# Replacing Residues at a Helix-and-Loop Surface, Step by Step

The surface this binder covers is built from two helices and the loops beside them. It mixes greasy patches with charged spots, both acidic and basic, so a binder has to satisfy both. The target is a protein-glutamate methylesterase from Pseudomonas, and the sequence shown may be only one domain of it. The binder is a 63-residue minibinder with one helix and five strands.

Everything reported here, structures and outcomes alike, is a model's prediction; none of it was measured in a laboratory.

Target sequence: MSSINNIVVITSPLPGLRALCQLASTFPSRLETCVVVMLRVATDSPVEALVTLMGRYTFLPVKVCTPGELLVAGCVYLTPPGYQVTIEPKGMIRLKRLDSARHEHASADELFTSAAKVFGPRTIGAVLSASGRDGVEGLRAIKGAGGICIVEDQRQAISSTTAIHELSACNPNYCVPVKEMGLLLAQLTTQH

Starting binder sequence: MVKILKVTRKKAEKVLRKYEKNLRLMERLNKNGKKIEIYENEKGDIFIAIYKGDKAELIIIEA

Predicted starting complex, target first:
């Protein structure tokens, strides 16, 4: 198995990019897990700009997922726009190109479920800045595998509607504002 | 708040001039035939400008 103890899988729509950067700024310079981030952006989005921007907020390496790559601790991985990313045995990255003509969209549920299958109780899933149902079934899969589910506390945010209701219904282990989430992730990934 | 504008290069530059006071260039990249510039203003708004030829995509992330 790879050297990572836990896997953290995170999803956010583009409006949550600032929250993701805030979260990244709280990561310690040495992290015993890897973080895989699915930022929901248009297929033609320049992922290198997103890597560069996020890299200004953390000392950890930030890179784009590549096919067949083994996840390593201490790295932040961004999923490439236009692809579905799944986690396979041994912490291997798999990419599947999405067909826009068939209206295919990247699924946080698929990413989260695949991580839960491989890492079981060592899976941590987080949904930031939610605006819909994406991630709900994935969080259920993580929780069912003994993992930990985190949802950003958005009650002071603009949207207090469907997204909050749907995510509350999956009964997450933690519901915290972004400013508290980095410390929480550090505690959860270094705990015995 | 996030705004995405797919416009001409000239229009993108005009929009950036609207925020011009205290707009600081954070990073400049050239990748895959695209010129990418990242800016921040005093309020903490982030601007990502992606240029290819006469076309631009401007992503504005307001604090």
């Amino acid at each position: 198995m790879s050297s990572i103890n836990n896997i953290v899988v995170i999803t956010s729509p583009l409006p949550g990019l600032r929250a993701l950067c805030q979260l990244a700024s709280t990561f310690p310079s040495r992290l015993e897990t890897c973080v895989v981030v699915m930022l929901r952006v248009a297929t033609d989005s320049p992922v290198e700009a997103l890597v560069t921007l996020m890299g200004r907020y953390t000392f950890l390496p930030v890179k784009v997922c590549t096919p067949g790559e083994l996840l390593v601790a201490g790295c932040v991985y961004l999923t490439p726009p236009g692809y579905q990313v799944t986690i396979e045995p041994k912490g291997m990255i798999r990419l599947k190109r999405l067909d826009s003509a068939r209206h295919e969209h990247a699924s946080a549920d698929e990413l989260f479920t695949s991580a839960a299958k491989v890492f079981g109780p060592r899976t941590i899933g987080a949904v930031l800045s939610a605006s819909g149902r994406d991630g709900v079934e994935g969080l259920r899969a993580i929780k069912g595998a003994g993992g930990i589910c985190i949802v950003e506390d958005q009650r002071q945010a603009i949207s207090s509607t469907t997204a909050i209701h749907e995510l509350s219904a999956c009964n997450p282990n933690y519901c915290v504002p972004v400013k508290e989430m980095g410390l929480l992730l550090a505690q959860l990934t270094t705990q015995h | 708040m996030v705004k995405i504008l797919k416009v001409t290069r000239k229009k993108a530059e005009k929009v950036l001039r609207k925020y011009e006071k205290n707009l600081r260039l954070m990073e400049r990249l050239n990748k895959n035939g695209k010129k990418i510039e990242i800016y921040e203003n005093e309020k903490g708004d982030i601007f990502i400008a992606i240029y290819k030829g006469d076309k631009a995509e401007l992503i504005i992330i307001e604090a």

On the target, L14, P15, V41, D44, S45 and P46 lie in loops, while L17, R18, E48 to L53, R56 and Y57 lie in helices. In the starting design, binder V2 and I4 rest on target L14, and V2 also reaches P15. Binder K6 forms a salt bridge with target D44, I46 sits against L53, I50 against P46, and I61 against L17 and R18. Each step below alters the working design, which is the best version so far, and is compared with it.

## A63->V

A63 is the binder's last residue, in a loop, and makes only slight contact with target R18. Valine is a little larger and greasier. Is this replacement a gain, a loss or neutral for binding?

Neutral, by prediction, so the working design keeps A63. The model does not place V63 with confidence. The chain end probably contributes little here, whichever of the two side chains it carries.

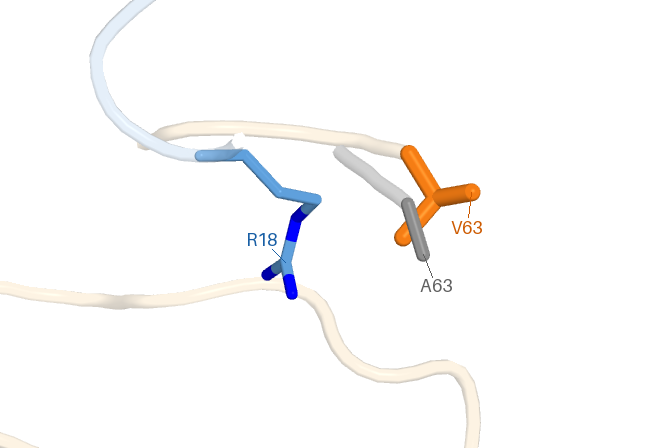
Close-up of A63->V near target R18, with the old side chain gray, the new one orange and the target blue. These views use one predicted model apiece and draw its polar contacts as dashes; only those that persist from model to model count as bonds in the text.

## I50->L

I50, on the binder's fourth strand, sits against target P46. Leucine has the same number of carbons, branched differently. Does the replacement compromise binding?

No, predicted binding stays intact, at about the same level, and I50 is retained. L50 still rests on P46. The likely reason is that both side chains are greasy and similar in size.

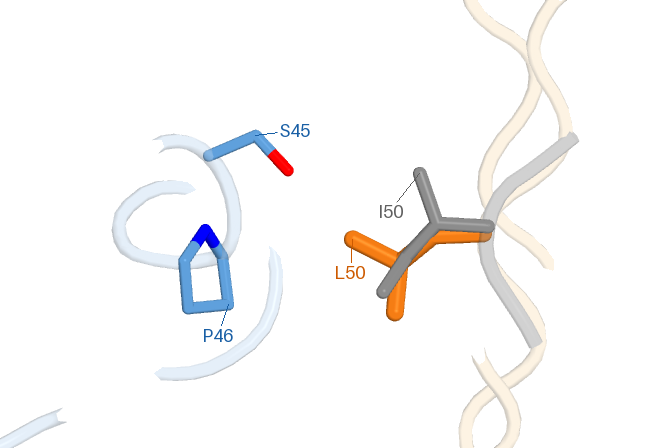
Close-up of I50->L with target S45 and P46.

## E27->N + I38->G

Two strands change together. Binder E27 (strand 2) and I38 (strand 3) both lie against target T52. Asparagine is shorter and uncharged, and glycine has no side chain beyond a hydrogen. Up, down or flat: where does binding go?

Down, the model predicts, and neither replacement is kept. Neither new residue is placed with confidence, and both contacts with T52 disappear. Lost side-chain bulk may be the cause, but the pair was tried only together, so the blame cannot be divided.

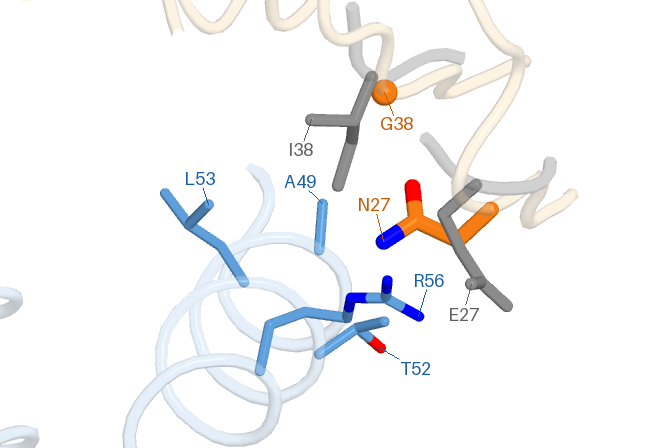
Close-up of E27->N + I38->G with target A49, T52, L53 and R56.

## E57->W

E57, on the binder's fifth strand, sits close to target D44. Both are acidic, so like charges lie near each other. Tryptophan is large, aromatic and neutral, with one polar N-H group. Would ordering this version give a better binder than the one in hand?

Yes, a far better one is predicted, and W57 joins the working design. Its side chain hydrogen-bonds to the backbone of D44 and rests on P46. Elsewhere, V2 reaches L17, K34 forms a salt bridge with target E48, and I36 also meets E48, while E27 loses T52 and K31 loses E48. Relief from the charge clash, plus new aromatic contact, probably explains much of the improvement.

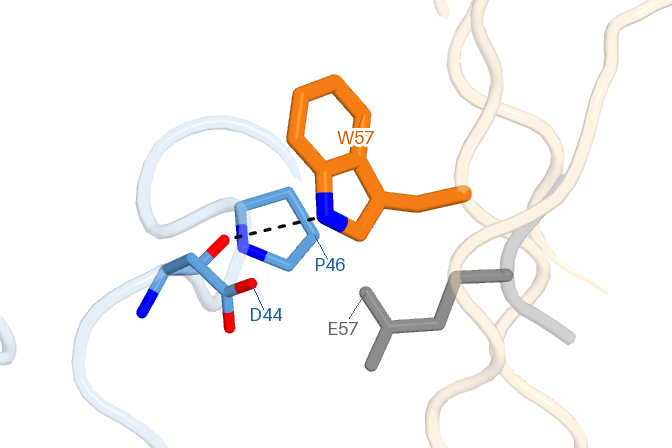
Close-up of E57->W with target D44 and P46.

## K31->M

K31, on strand 2, now has no steady contact with the target. Methionine swaps its positive charge for a flexible, greasy side chain. Does this version bind better or worse than the working design?

Worse, according to the prediction, so K31 stays. Yet M31 does settle against target E48, and binder N32 and K34 touch E48 as well. The contacts therefore do not explain the drop; on paper, the interface has grown.

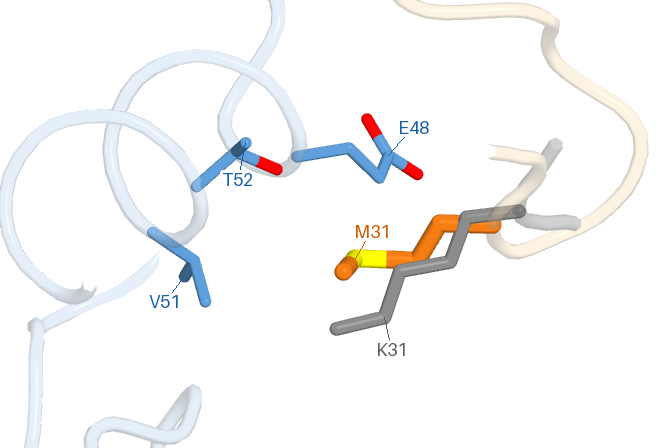
Close-up of K31->M with target E48, V51 and T52.

## E13->Q + L29->K

E13 lies on the binder's helix, with no steady target contact. L29, on strand 2, only grazes target T52. Glutamine removes a negative charge, and lysine puts a positive one where a greasy side chain was. Would one expect the model to predict weaker binding than before?

No, better binding is predicted, and both replacements enter the working design. Q13 still has no steady contact with the target, and K29 grazes T52 much as L29 did. Elsewhere, E27 gains contact with R56 and I36 with T52. Those shifts may help, but the contacts do not show which replacement matters.

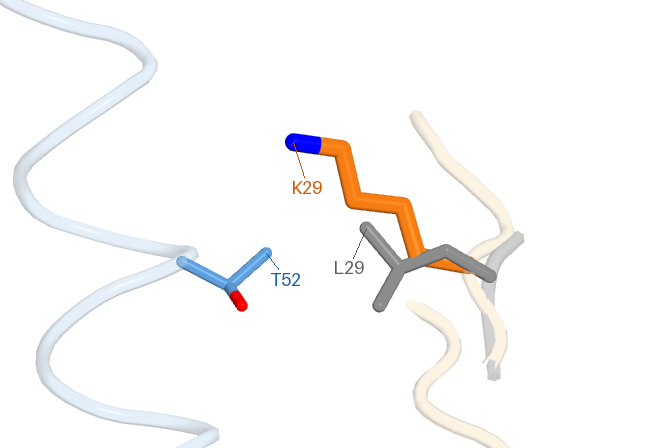
Close-up of L29->K with target T52.

## W57->M

W57 hydrogen-bonds to the backbone of target D44 and rests on P46. Methionine is also greasy, but it is not aromatic and has no side-chain N-H to offer. Gain, loss or neutral?

A large loss, in the model's view, and W57 stays. M57 still touches P46, but the hydrogen bond to D44 is gone. V2 also loses P15 and L17, and K34 loses its salt bridge with E48, though M26 now touches R56 and E27 touches T52. Greasy contact alone does not seem to be enough at this position.

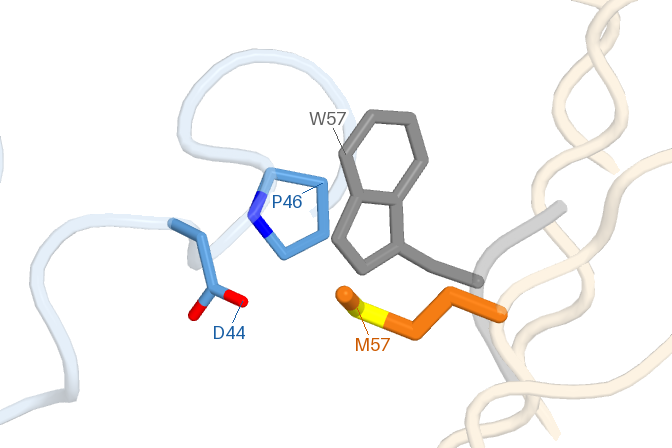
Close-up of W57->M with target D44 and P46.

## I46->D

I46, on strand 4, sits against target L53. Aspartate is smaller and negatively charged, with basic R18 in the vicinity. Is binding compromised?

Yes, severely, the prediction says, and I46 is kept. D46 does form a salt bridge with R18 and a hydrogen bond with Y57, but contact with L53 is lost. Presumably the new polar bonds do not repay the cost of placing a charge where a greasy side chain had been.

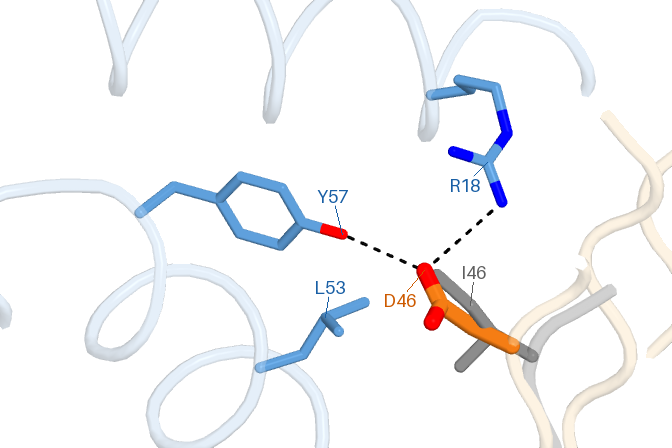
Close-up of I46->D with target R18, L53 and Y57.

## W57->H

Position 57 comes up again, with W57 still bonded to D44's backbone and resting on P46. Histidine is smaller than tryptophan, but it is aromatic and has a ring N-H. Does binding go up, down or stay flat?

Flat: the model rates the two about equal, and W57 remains. H57 keeps both the hydrogen bond to D44's backbone and the contact with P46. An aromatic ring that can also hydrogen-bond seems to suit this spot, even at a smaller size.

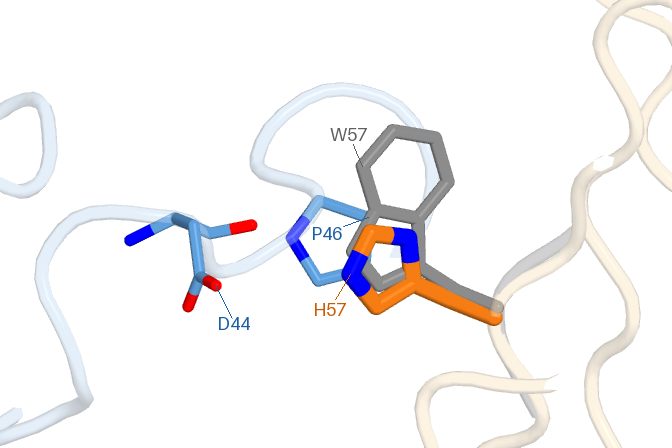
Close-up of W57->H with target D44 and P46.

## V2->L

V2, on strand 1, touches target L14, P15 and L17. Leucine is just as greasy but one carbon larger. Would ordering it give a better binder than the current one?

No, a far worse one is predicted, and V2 stays. L2 keeps L14 and L17 but loses P15, and W57 loses its hydrogen bond to D44. The extra bulk may disturb a close fit whose effects reach beyond this residue.

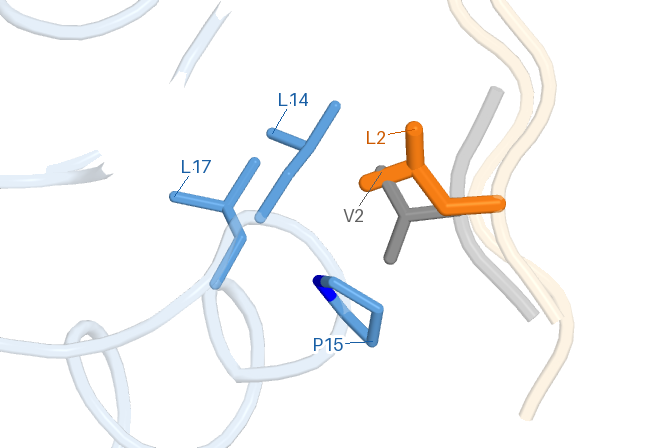
Close-up of V2->L with target L14, P15 and L17.

## K34->H

K34, on strand 3, forms a salt bridge with target E48. Histidine is shorter and carries a full positive charge only part of the time. Better or worse than the working design?

Neither; the two are predicted to bind about equally, and K34 is retained. H34 has no steady contact with the target, so the salt bridge disappears at little apparent cost. Its benefit may be small because charged groups must give up water to pair.

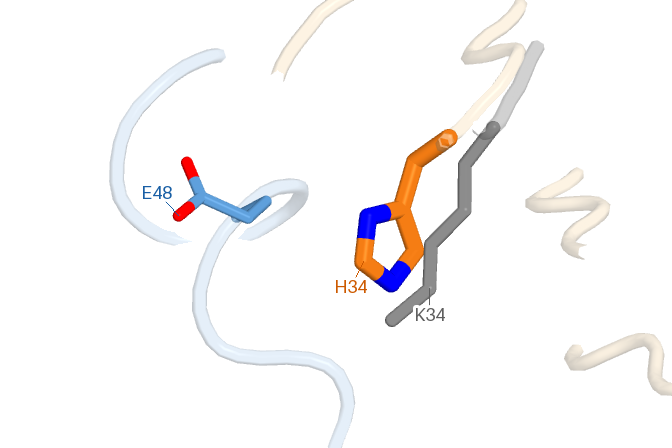
Close-up of K34->H with target E48.

## K21->D

K21 lies in a binder loop and has no steady target contact. Aspartate reverses its charge. Should the model be expected to predict weaker binding?

No, comparable binding is predicted, and K21 remains. D21 has no steady contact with the target either. That lack of contact is the simplest explanation for the small effect.

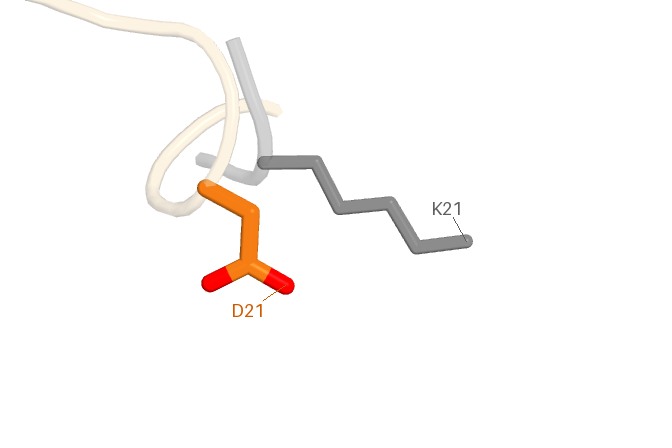
Close-up of K21->D, with no target residue close enough to be drawn.

## M26->W

M26, on strand 2, hydrogen-bonds to target R56 through its backbone. Tryptophan is much bulkier and more rigid. Is it a gain, a loss or neutral?

A heavy loss is predicted, and M26 stays. W26 lies against R56 and Y57, but the backbone hydrogen bond is gone. The large ring is probably too bulky to sit here and keep that bond.

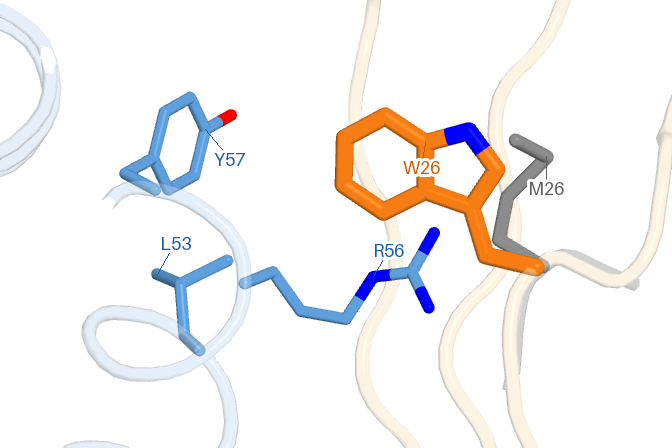
Close-up of M26->W with target L53, R56 and Y57.

## K31->M, with Q13 and K29 in place

The replacement at position 31 returns, now in a working design that carries Q13 and K29. Here K31 makes only a faint contact with target V51. Does methionine compromise binding in this setting?

It does not; predicted binding improves, and M31 is carried forward. M31 rests on E48, as does N32. Much the same contacts accompanied a poorer result earlier, so they cannot account for the reversal. The background differs only at positions 13 and 29, which suggests that the effect of M31 depends on one or both.

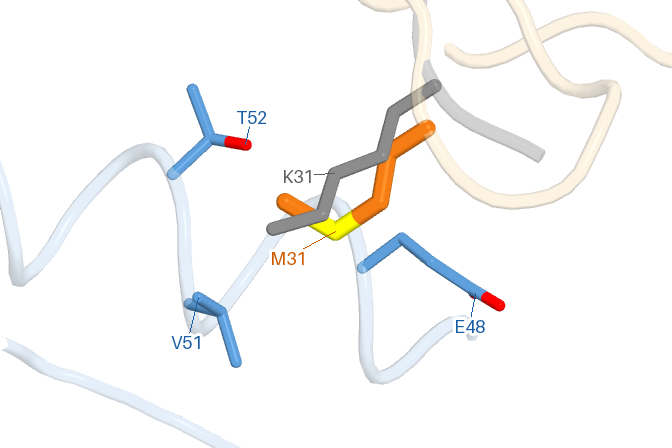
Close-up of K31->M with target E48, V51 and T52, in the design carrying Q13 and K29.

## M26->L

M26 still holds target R56 through its backbone. Leucine is greasy too, though branched and less flexible. Up, down or flat?

Flat, by the model's estimate, so M26 stays. L26 keeps the backbone hydrogen bond, and its side chain also touches R56. A medium-sized greasy residue seems to be tolerated here without loss of that bond.

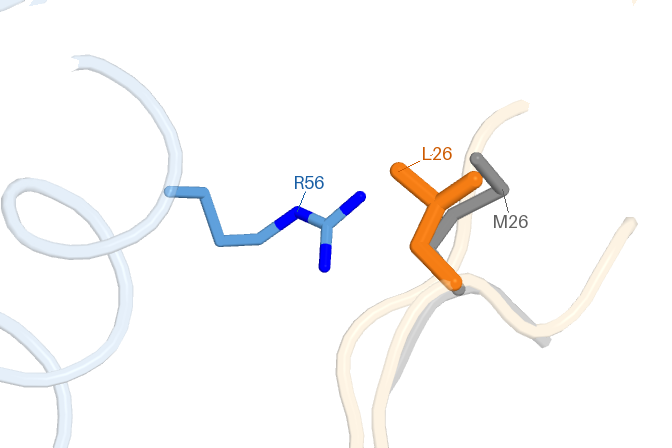
Close-up of M26->L with target R56.

## E62->D

E62, in the loop near the binder's end, hydrogen-bonds to target R18 through its backbone. Aspartate has the same charge on a shorter side chain. Would ordering it give a better binder?

No, an equivalent one is predicted, and E62 remains. D62 keeps the same backbone bond, which does not rely on the side chain that changed.

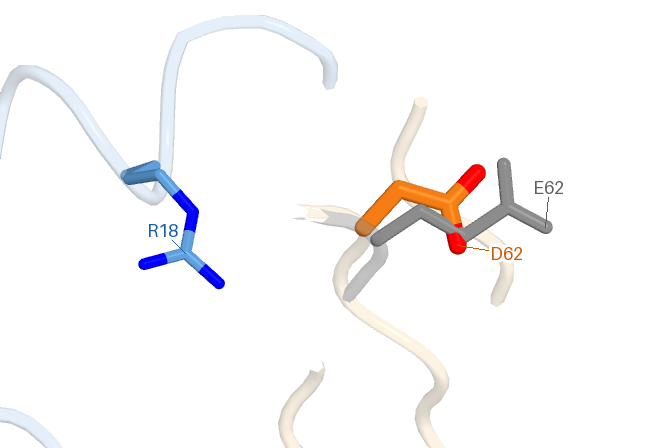
Close-up of E62->D with target R18.

## The final design

The best design carries E13->Q, L29->K, K31->M and E57->W, and is predicted to bind far better than the start.

Final binder sequence: MVKILKVTRKKAQKVLRKYEKNLRLMERKNMNGKKIEIYENEKGDIFIAIYKGDKAWLIIIEA

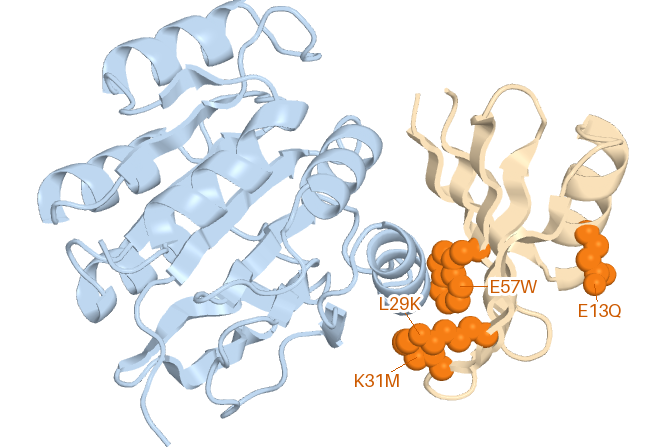
The whole final complex, with the target pale blue, the binder pale orange and the side chains that differ from the start shown as orange spheres.

## What this target wants from a binder

The predictions favor an aromatic residue with an N-H at binder position 57, beside target D44 and P46. Tryptophan and histidine are rated alike there, methionine falls far behind, and the original glutamate puts like charge next to D44.

Greasy side chains carry much of the rest, and size matters. Position 2 favors valine over leucine against L14, P15 and L17. Position 46 favors isoleucine against L53, and aspartate is best avoided there even though it finds polar partners. Position 26 accepts methionine or leucine but not tryptophan, which costs the backbone bond to R56. Position 50 accepts isoleucine or leucine at P46. Positions 27 and 38 probably need side chains with some bulk near T52, though they were changed only as a pair.

Around E48, a salt bridge from position 34 looks dispensable. Methionine at 31 is favored only with Q13 and K29 present, so a replacement that looks poor once may deserve another try after the background changes.